# Side-chain swaps in an antibody Fv designed against ComEA

The target was competence protein ComEA from Halomonadaceae, possibly a single domain of it.

Target sequence: MSTYLLSPLLAVLLTLAQPATALEPEPIDVNTATIEQLVHLPGIGPAKAQAIIAEREANGPFLDAMDLTRTEGIGAATVSLLEQHLSF

Starting Fv, numbered sequentially along each chain: VH: EVQLVESGGGLVKPGGSLRLSCAASGFTFSSHWMHWVRQTPEKRLEWVATILRSGGRGYFPDSVKGRFTISRDNAKNSLYLQMNSLRAEDTAVYYCARLPEYPLSPYDEPEDVWGQGTTVTVSS VL: DIVMTQTPLSLSVTPGQPASISCKSSQRLLDSNGITVLNWYLQKPGQSPQLLIYYVSNRASGVPDRFSGSGSGTDFTLKISRVEAEDVGVYYCMQMYPLPFTFGGGTKVEIK

Predicted complex (target, then binder):
């Protein structure tokens, strides 16, 4: 892990990855994230970020990405967009 | 060439079990949600199961929840549907499908892919 | 569960004439990202379903421009500007907003 003259192939993979895919620096843990972190997620504005926090506080932590749909206004399309940006 | 091929259908008595398989080729299987959709003898289409890109528990309508499980093996490009406690109303053609996702795939692939279907008949 | 109601149940069309199929959802289908996942499928005789329109109005690859989709909220429409013999089959709408994902009951299109 400390020798980071990664093969040219690994460096190319990092540069070819889509910005919105699993190559973002770190997934956001939706069960501990702050509003500041949540609003940077695709499709999540301030109102939705507040709703996510309220939902997890009222009804317990989210089990997986599709469990976010407990939150008003979050449907399957938003989950598909978010899935690779999240951890639980 | 993008392709999905189902197998494992057949005739089974009520209360029996079947395991359906779906082999995928020609696209990056692990990058997609995968689904099972069935078509009843009355030609209605019913969503049966979804599994997310990395796998996990899967999602089901109430009509099959607790009786069916969905799984995937991304190393083998394979999708599975385990059907237990089968009932007459489970009789259908079962399709393996990749449905349109948001956002769409970055590759020049079809927006959806369906297999040919495999027939499950549950009859006494 | 969101009920998807298609009308008409069947449609008999003179070749070259337009056809219109309605799909109504029991709830609004707007996700917070501004996307409505409402798709249209055609199942030709003896074939698997095939995608015609995705996200309300986008034609799938290889679908002729005589097919168009429109709508918002709860009301969605598939139009065929000039029906051809190859358009025969059953048309379905499908929503993928909340679980469970649901299909319309189908509209059979025939040539008279």

All structures were model-generated, and the effects on binding were predicted from them rather than measured.

## Heavy-chain Lys57 and light-chain Tyr33

Lysine in place of heavy-chain Arg57, with tyrosine in place of light-chain Asn33, decreased predicted affinity relative to the starting Fv, which remained the template. Arg57 had formed a salt bridge with target Asp64, and Asn33 a hydrogen bond with target Thr78. The design could not be placed reliably on ComEA, so disruption of these polar contacts was only an inference.

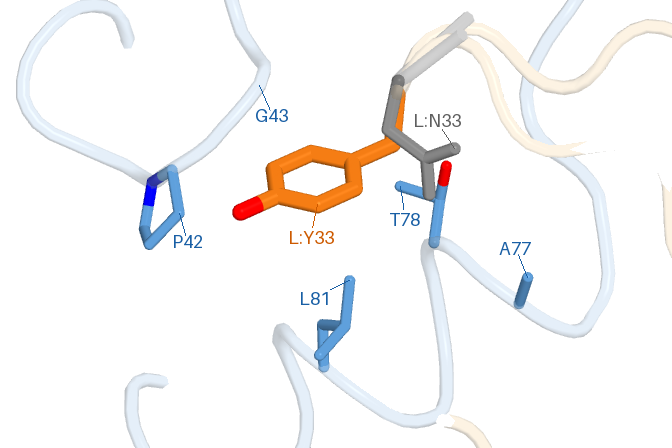
Tyrosine (orange) in place of light-chain Asn33 (gray), with target residues including Ala77 and Thr78 (blue). Here and below, any dashes link polar atoms that lie close in one sampled model; the text counts only contacts that most of the models share.

## Heavy-chain Tyr52 and light-chain Leu31

Tyrosine in place of heavy-chain Leu52 and leucine in place of light-chain Asp31 were together strongly disfavored by the calculation. Leu52 had rested against target Met66 and Glu83, while Asp31 had hydrogen-bonded to target Thr78. No dependable complex emerged, but a leucine side chain cannot make that bond, and tyrosine may have crowded its site.

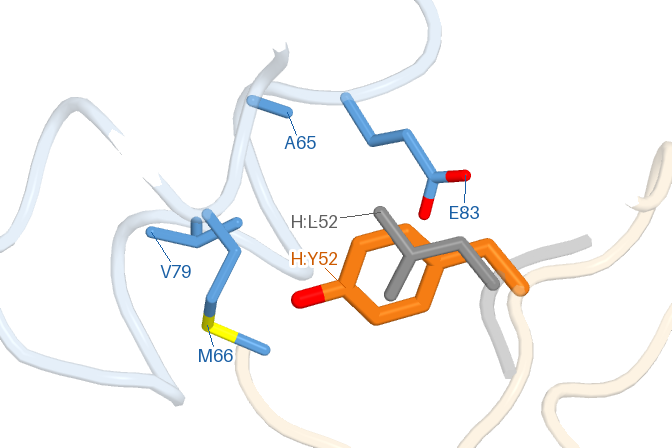
Tyrosine in place of heavy-chain Leu52, overlaid on the template pose near target Met66 and Glu83.

## Heavy-chain Gly53, Asn54 and Val103

A design with glycine in place of heavy-chain Arg53, asparagine in place of Ser54 and valine in place of Pro103 was predicted to bind more weakly. Arg53 had supplied hydrogen bonds to target Ser80 and a salt bridge to Glu83. Ser54 had only grazed target Glu83, and Pro103 had contacted target Leu81. Losing the arginine side chain was a plausible cause, although the new binding geometry was uncertain.

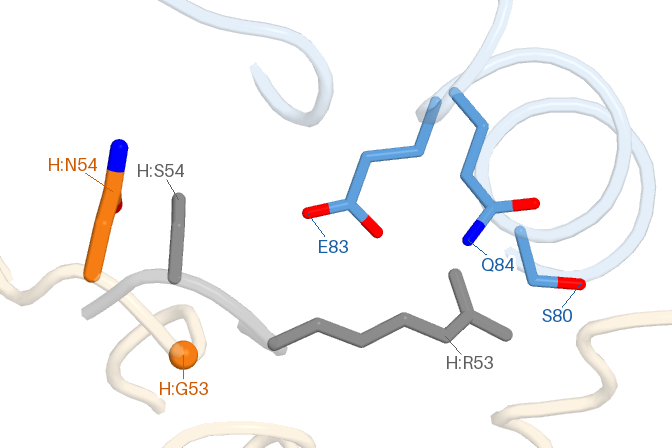
Glycine and asparagine in place of heavy-chain Arg53 and Ser54, near target Ser80, Glu83 and Gln84.

## Heavy-chain Met33, Asp54 and Tyr106

With methionine in place of heavy-chain Trp33, aspartate in place of Ser54 and tyrosine in place of Pro106, predicted affinity decreased sharply. Trp33 had covered target Met66, Ala76, Val79 and Ser80 and hydrogen-bonded to Glu83; Pro106 had no persistent contact. The new interface was unresolved. Methionine lacks the indole's broad face and hydrogen-bond donor, and aspartate may have repelled target Glu83.

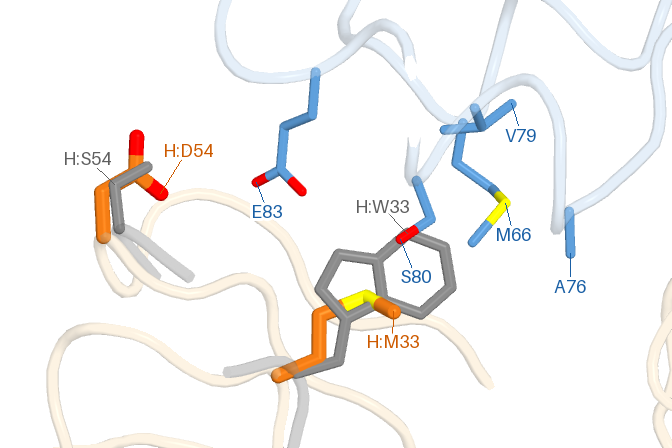
Methionine and aspartate in place of heavy-chain Trp33 and Ser54, overlaid on the template pose near target Met66 and Glu83.

## Heavy-chain Ile102 and light-chain Gln33

Isoleucine in place of heavy-chain Tyr102 and glutamine in place of light-chain Asn33 left predicted affinity essentially unchanged, and the template was kept. Ile102 preserved contacts with target Ala77 and Ser80 but lost Leu81. The longer Gln33 still bonded to target Thr78 and also reached Ile74 and Gly75, so a gain may have offset a loss.

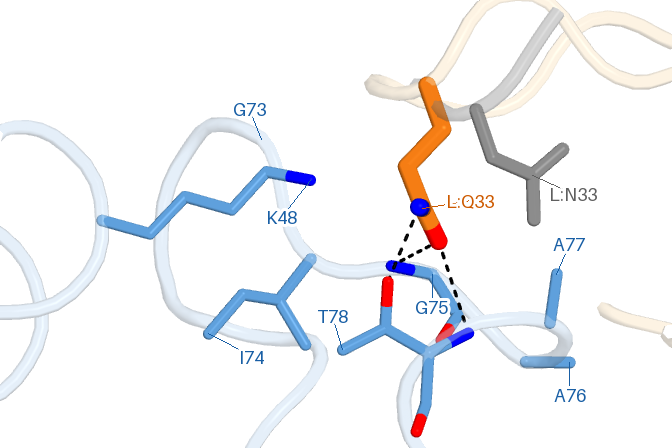
Glutamine in place of light-chain Asn33 near target Ile74, Gly75 and Thr78, with the template overlaid on the new pose.

## Heavy-chain Tyr106, light-chain Val35 and Ile99

Tyrosine in place of heavy-chain Pro106, valine in place of light-chain Ile35 and isoleucine in place of light-chain Leu99 increased predicted affinity, and this design became the template. Like their predecessors, Tyr106 made no lasting contact, Val35 skimmed target Ala77, and Ile99 lay against target Met66. The contacts did not explain the gain.

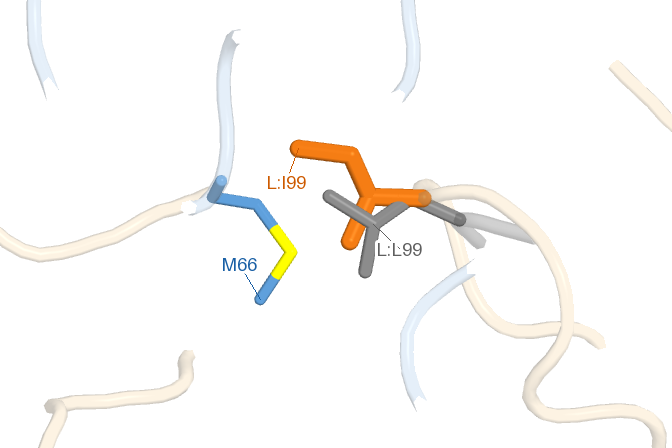
Isoleucine in place of light-chain Leu99, beside target Met66.

## Heavy-chain Tyr54 and light-chain His31

Combining tyrosine in place of heavy-chain Ser54 with histidine in place of light-chain Asp31 was computed to be highly unfavorable. Ser54 had been peripheral, whereas Asp31 had hydrogen-bonded to the target Gly75 backbone and to Thr78, where a loop enters a helix. A small carboxylate suits the exposed backbone amides of such a site, and histidine probably fitted less well, although no trustworthy model was obtained.

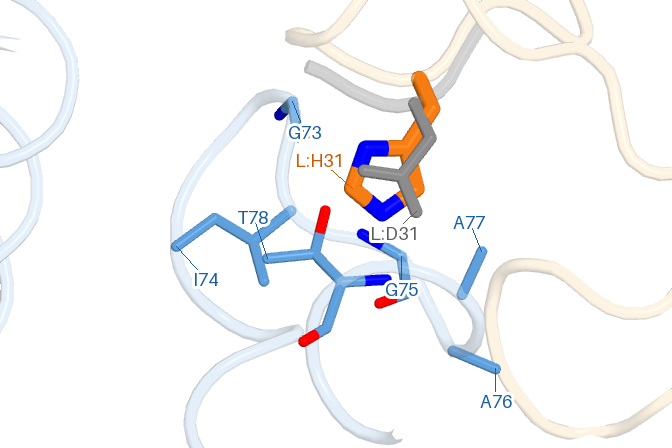
Histidine in place of light-chain Asp31, overlaid on the template pose near target Gly75 and Thr78.

## Heavy-chain Asn57 and light-chain Trp97

Asparagine in place of heavy-chain Arg57, paired with tryptophan in place of light-chain Tyr97, was disfavored by the calculation. The short, neutral asparagine lost the salt bridge to target Asp64. Tyr97 had lain along target Gly73 and Gly75 and bonded to the Gly73 and Ala76 backbones; tryptophan touched target Met66 and Ala76 without those bonds. Heavy-chain Trp33 also lost target Ala76, and light-chain Asp31 lost target Gly75, suggesting a wider disturbance.

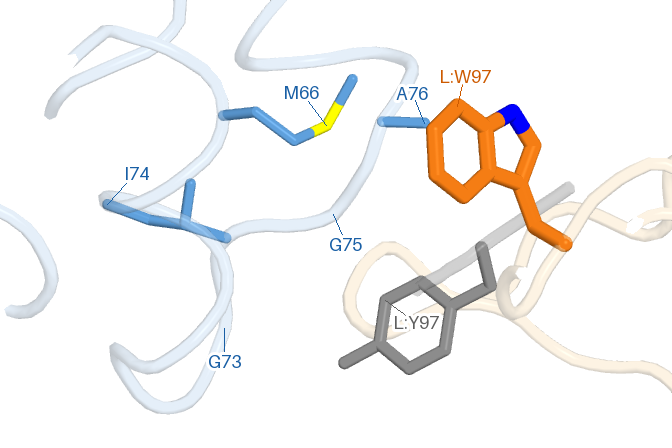
Tryptophan in place of light-chain Tyr97, near target Met66, Gly73 and Ala76.

## Light-chain Leu32 and Leu101

With leucine in place of both light-chain Ser32 and Phe101, the Fv was predicted to bind much more weakly. Ser32 had sat against target Lys48 and shared a backbone hydrogen bond with Gly73, while Phe101 had contacted target Ala76. No binding mode was established. Leucine may have been too bulky at the first site or a poor substitute for the ring at the second.

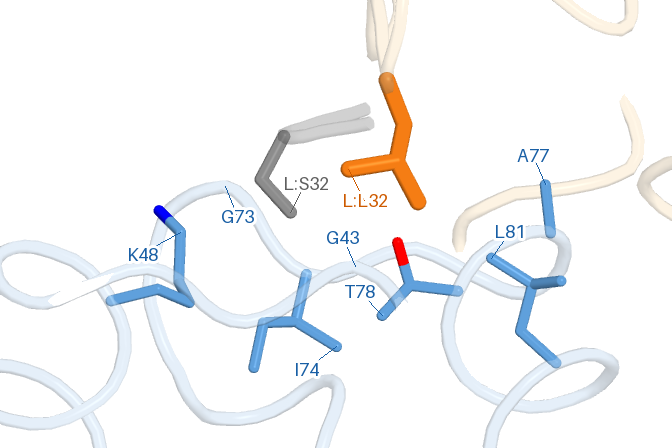
Leucine in place of light-chain Ser32, overlaid on the template pose near target Lys48 and Gly73.

## Heavy-chain Asn57 and light-chain His97

Asparagine in place of heavy-chain Arg57, now with histidine in place of light-chain Tyr97, lowered predicted affinity. His97 kept the backbone bond to target Ala76 but lost Gly73 and Gly75, and heavy-chain Pro103 separated from target Leu81. Both Asn57 designs lacked the salt bridge to target Asp64, a possible shared cause that neither isolated.

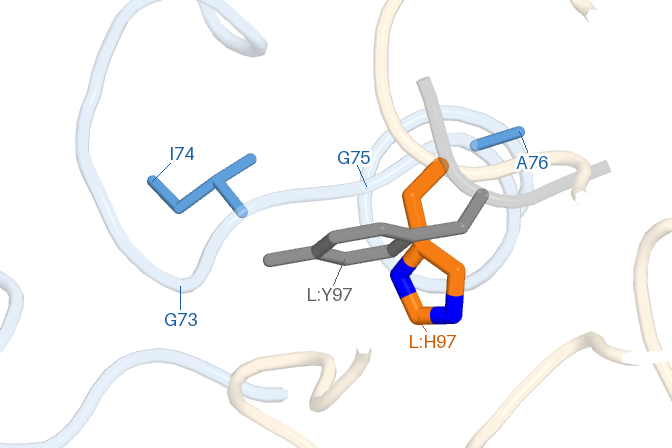
Histidine in place of light-chain Tyr97, beside target Gly73 through Ala76.

## Heavy-chain Gln101 and Tyr111

Glutamine in place of heavy-chain Glu101 and tyrosine in place of Glu111 were jointly favored by the calculation, and both entered the template. Glu101 had scarcely reached target Ser80, whereas Gln101 hydrogen-bonded to it. Position 111 made no stable contact before or after. The new bond may have helped, as may the removal of negative charge from an Fv facing target Asp64 and Glu83.

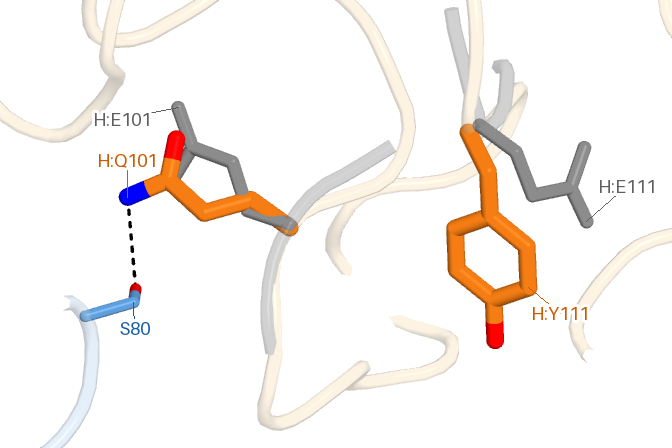
Glutamine and tyrosine in place of heavy-chain Glu101 and Glu111, shown with target Ser80.

## Light-chain Tyr31, Gln32 and Trp97

Tyrosine in place of light-chain Asp31, glutamine in place of Ser32 and tryptophan in place of Tyr97 greatly decreased predicted affinity. The original residues had gripped the target from Gly73 to Thr78, largely through hydrogen bonds to its backbone. Enlarging all three probably prevented that close approach, though the complex could not be modelled with confidence.

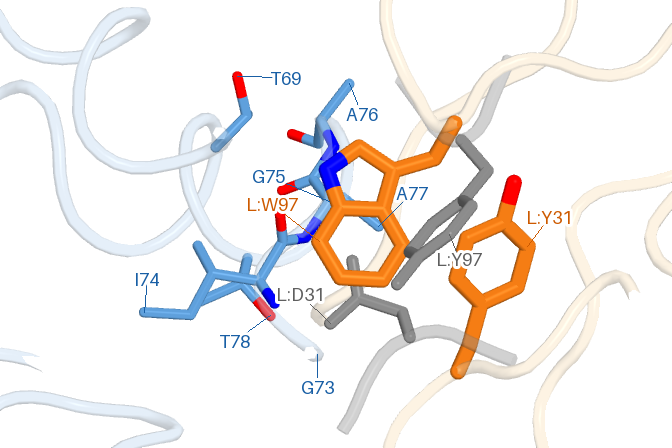
Tyrosine and tryptophan in place of light-chain Asp31 and Tyr97, overlaid on the template pose near target Gly73 through Thr78.

## Light-chain Gly37 and Leu98

The design with glycine in place of light-chain Val37 and leucine in place of Pro98 was predicted to bind much more tightly and became the template. Leu98 reached target Thr69, where proline had made no steady contact, and Gly37 gave up only a marginal contact with target Ala77. Light-chain Asp31 gained a bond to the target Ala76 backbone and contact with Ala77, while heavy-chain Arg53 met target Gln84. Removing a branched side chain and a rigid proline may have let the loops settle closer, but the swaps were not tested separately.

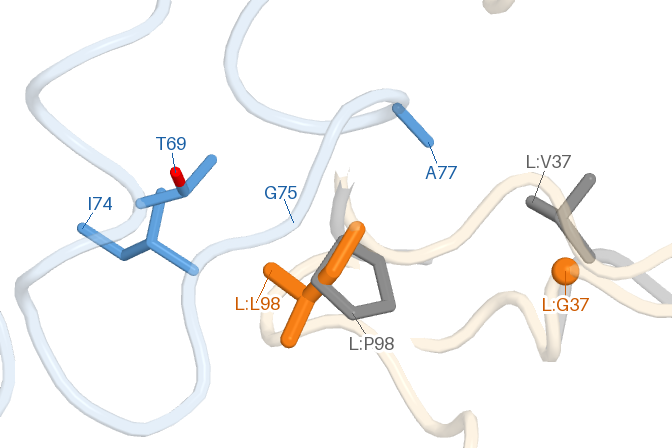
Leucine and glycine in place of light-chain Pro98 and Val37, shown with target Thr69 and Ala77.

## Heavy-chain Ser52 and Tyr101, light-chain Asp32

Serine in place of heavy-chain Leu52, tyrosine in place of heavy-chain Gln101 and aspartate in place of light-chain Ser32 were computed to be very unfavorable together. Ser52 hardly reached target Glu83, and Tyr101 leaned on target Ala76 and Ser80 without glutamine's hydrogen bond. Heavy-chain Trp33 lost target Ala76 and Val79, and heavy-chain Arg53 lost its backbone bond to target Glu83. These losses apparently outweighed the added contacts, including a salt bridge from Asp32 to target Lys48.

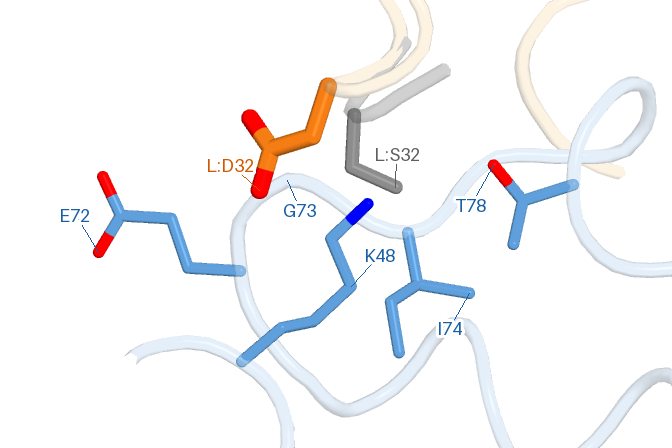
Aspartate in place of light-chain Ser32, near target Lys48 and Gly73.

## Heavy-chain Phe33 and light-chain Asp33

With phenylalanine in place of heavy-chain Trp33 and aspartate in place of light-chain Asn33, predicted affinity fell. Asp33 retained asparagine's contacts with target Ala77 and Thr78. Phe33 touched only target Ser80, losing Met66, Ala76, Val79 and the Glu83 hydrogen bond, and heavy-chain Gln101 no longer bonded to target Ser80. The smaller ring, which has no donor group, was the likelier cause.

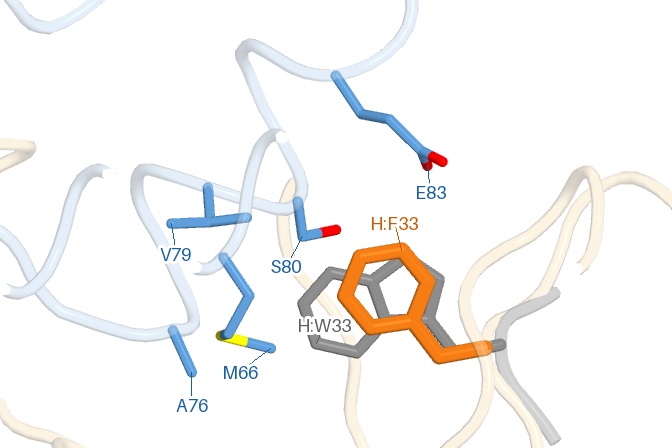
Phenylalanine in place of heavy-chain Trp33, near target Met66, Val79, Ser80 and Glu83.

## Light-chain Phe97 and Glu98

Phenylalanine in place of light-chain Tyr97, with glutamate in place of Leu98, was heavily disfavored by the calculation. Phe97 kept tyrosine's contacts with target Gly75 and Ala76, but Glu98 left target Thr69. Light-chain Asn33 lost target Ala77 and Thr78, and light-chain Asp31 lost its bond to target Ala76. The pattern suggested that a nonpolar residue at position 98 had helped seat the light-chain loops.

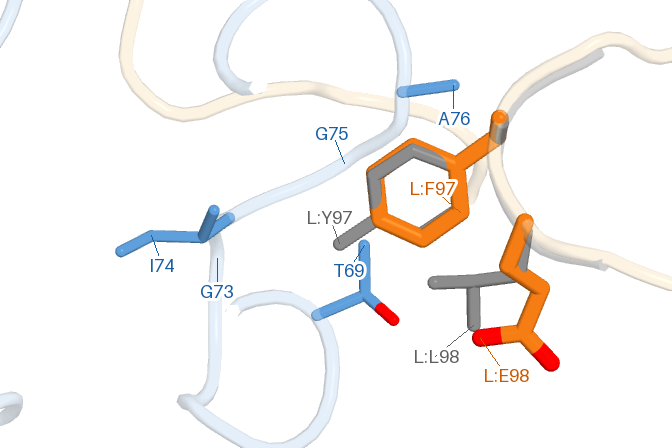
Phenylalanine and glutamate in place of light-chain Tyr97 and Leu98, near target Thr69, Gly75 and Ala76.

## Heavy-chain Val52 and His53

Valine in place of heavy-chain Leu52 and histidine in place of Arg53 gave a design predicted to bind far more weakly. Both shorter residues merely brushed target Glu83, and arginine's salt bridge there and its bonds to target Ser80 disappeared. Heavy-chain Trp33 and Tyr59 also lost their hydrogen bonds to target Glu83 and Asp64, respectively, suggesting an interdependent polar network.

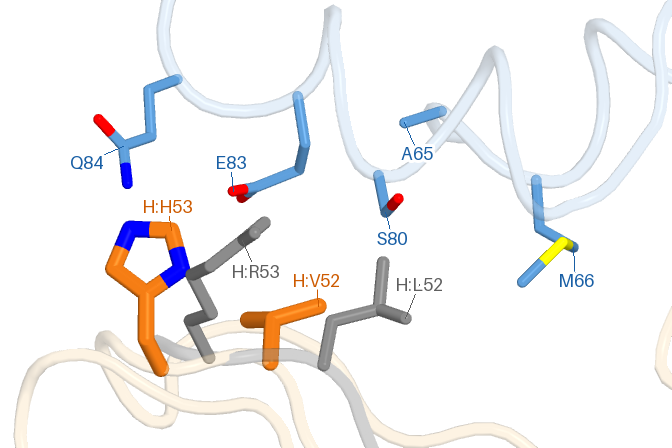
Histidine and valine in place of heavy-chain Arg53 and Leu52, near target Ser80, Glu83 and Gln84.

## The resulting Fv and the preferences of ComEA

The best design was the template that introduced light-chain Gly37 and Leu98, and it was predicted to bind much more tightly than the starting Fv. It also carried heavy-chain Gln101, Tyr106 and Tyr111 and light-chain Val35 and Ile99.

Final sequence: VH: EVQLVESGGGLVKPGGSLRLSCAASGFTFSSHWMHWVRQTPEKRLEWVATILRSGGRGYFPDSVKGRFTISRDNAKNSLYLQMNSLRAEDTAVYYCARLPQYPLSYYDEPYDVWGQGTTVTVSS VL: DIVMTQTPLSLSVTPGQPASISCKSSQRLLDSNGVTGLNWYLQKPGQSPQLLIYYVSNRASGVPDRFSGSGSGTDFTLKISRVEAEDVGVYYCMQMYLIPFTFGGGTKVEIK

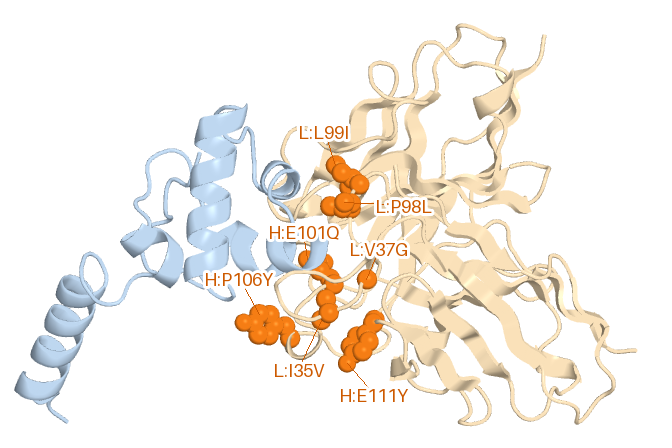
The final complex, with ComEA pale blue, the Fv pale orange and side chains differing from the start as orange spheres.

Because swaps were always combined, preferences at single positions remained inferences. On the heavy-chain side, the predictions favored a broad, hydrogen-bonding ring at Trp33 over target Met66 and the Ala76 to Glu83 helix, with aliphatic Leu52 alongside. Long, positive Arg53 and Arg57 matched target Glu83 and Asp64. Tyr59 also bonded to target Asp64, neutral Gln101 suited target Ser80, and Tyr102 and Pro103 covered target Leu81.

On the light-chain side, they favored small polar residues at the start of that helix, notably Asp31 and Ser32, while position 33 appeared to tolerate either amide. Tyr97 held the target backbone at Gly75 and Ala76, and nonpolar Leu98, Ile99 and Phe101 met target Thr69, Met66 and Ala76, respectively.

The predictions disfavored designs that enlarged light-chain positions 31 or 32, charged light-chain position 98, shortened either arginine or replaced heavy-chain Trp33 or Leu52. The favored designs kept these anchors and mostly altered residues that had made little or no contact with ComEA.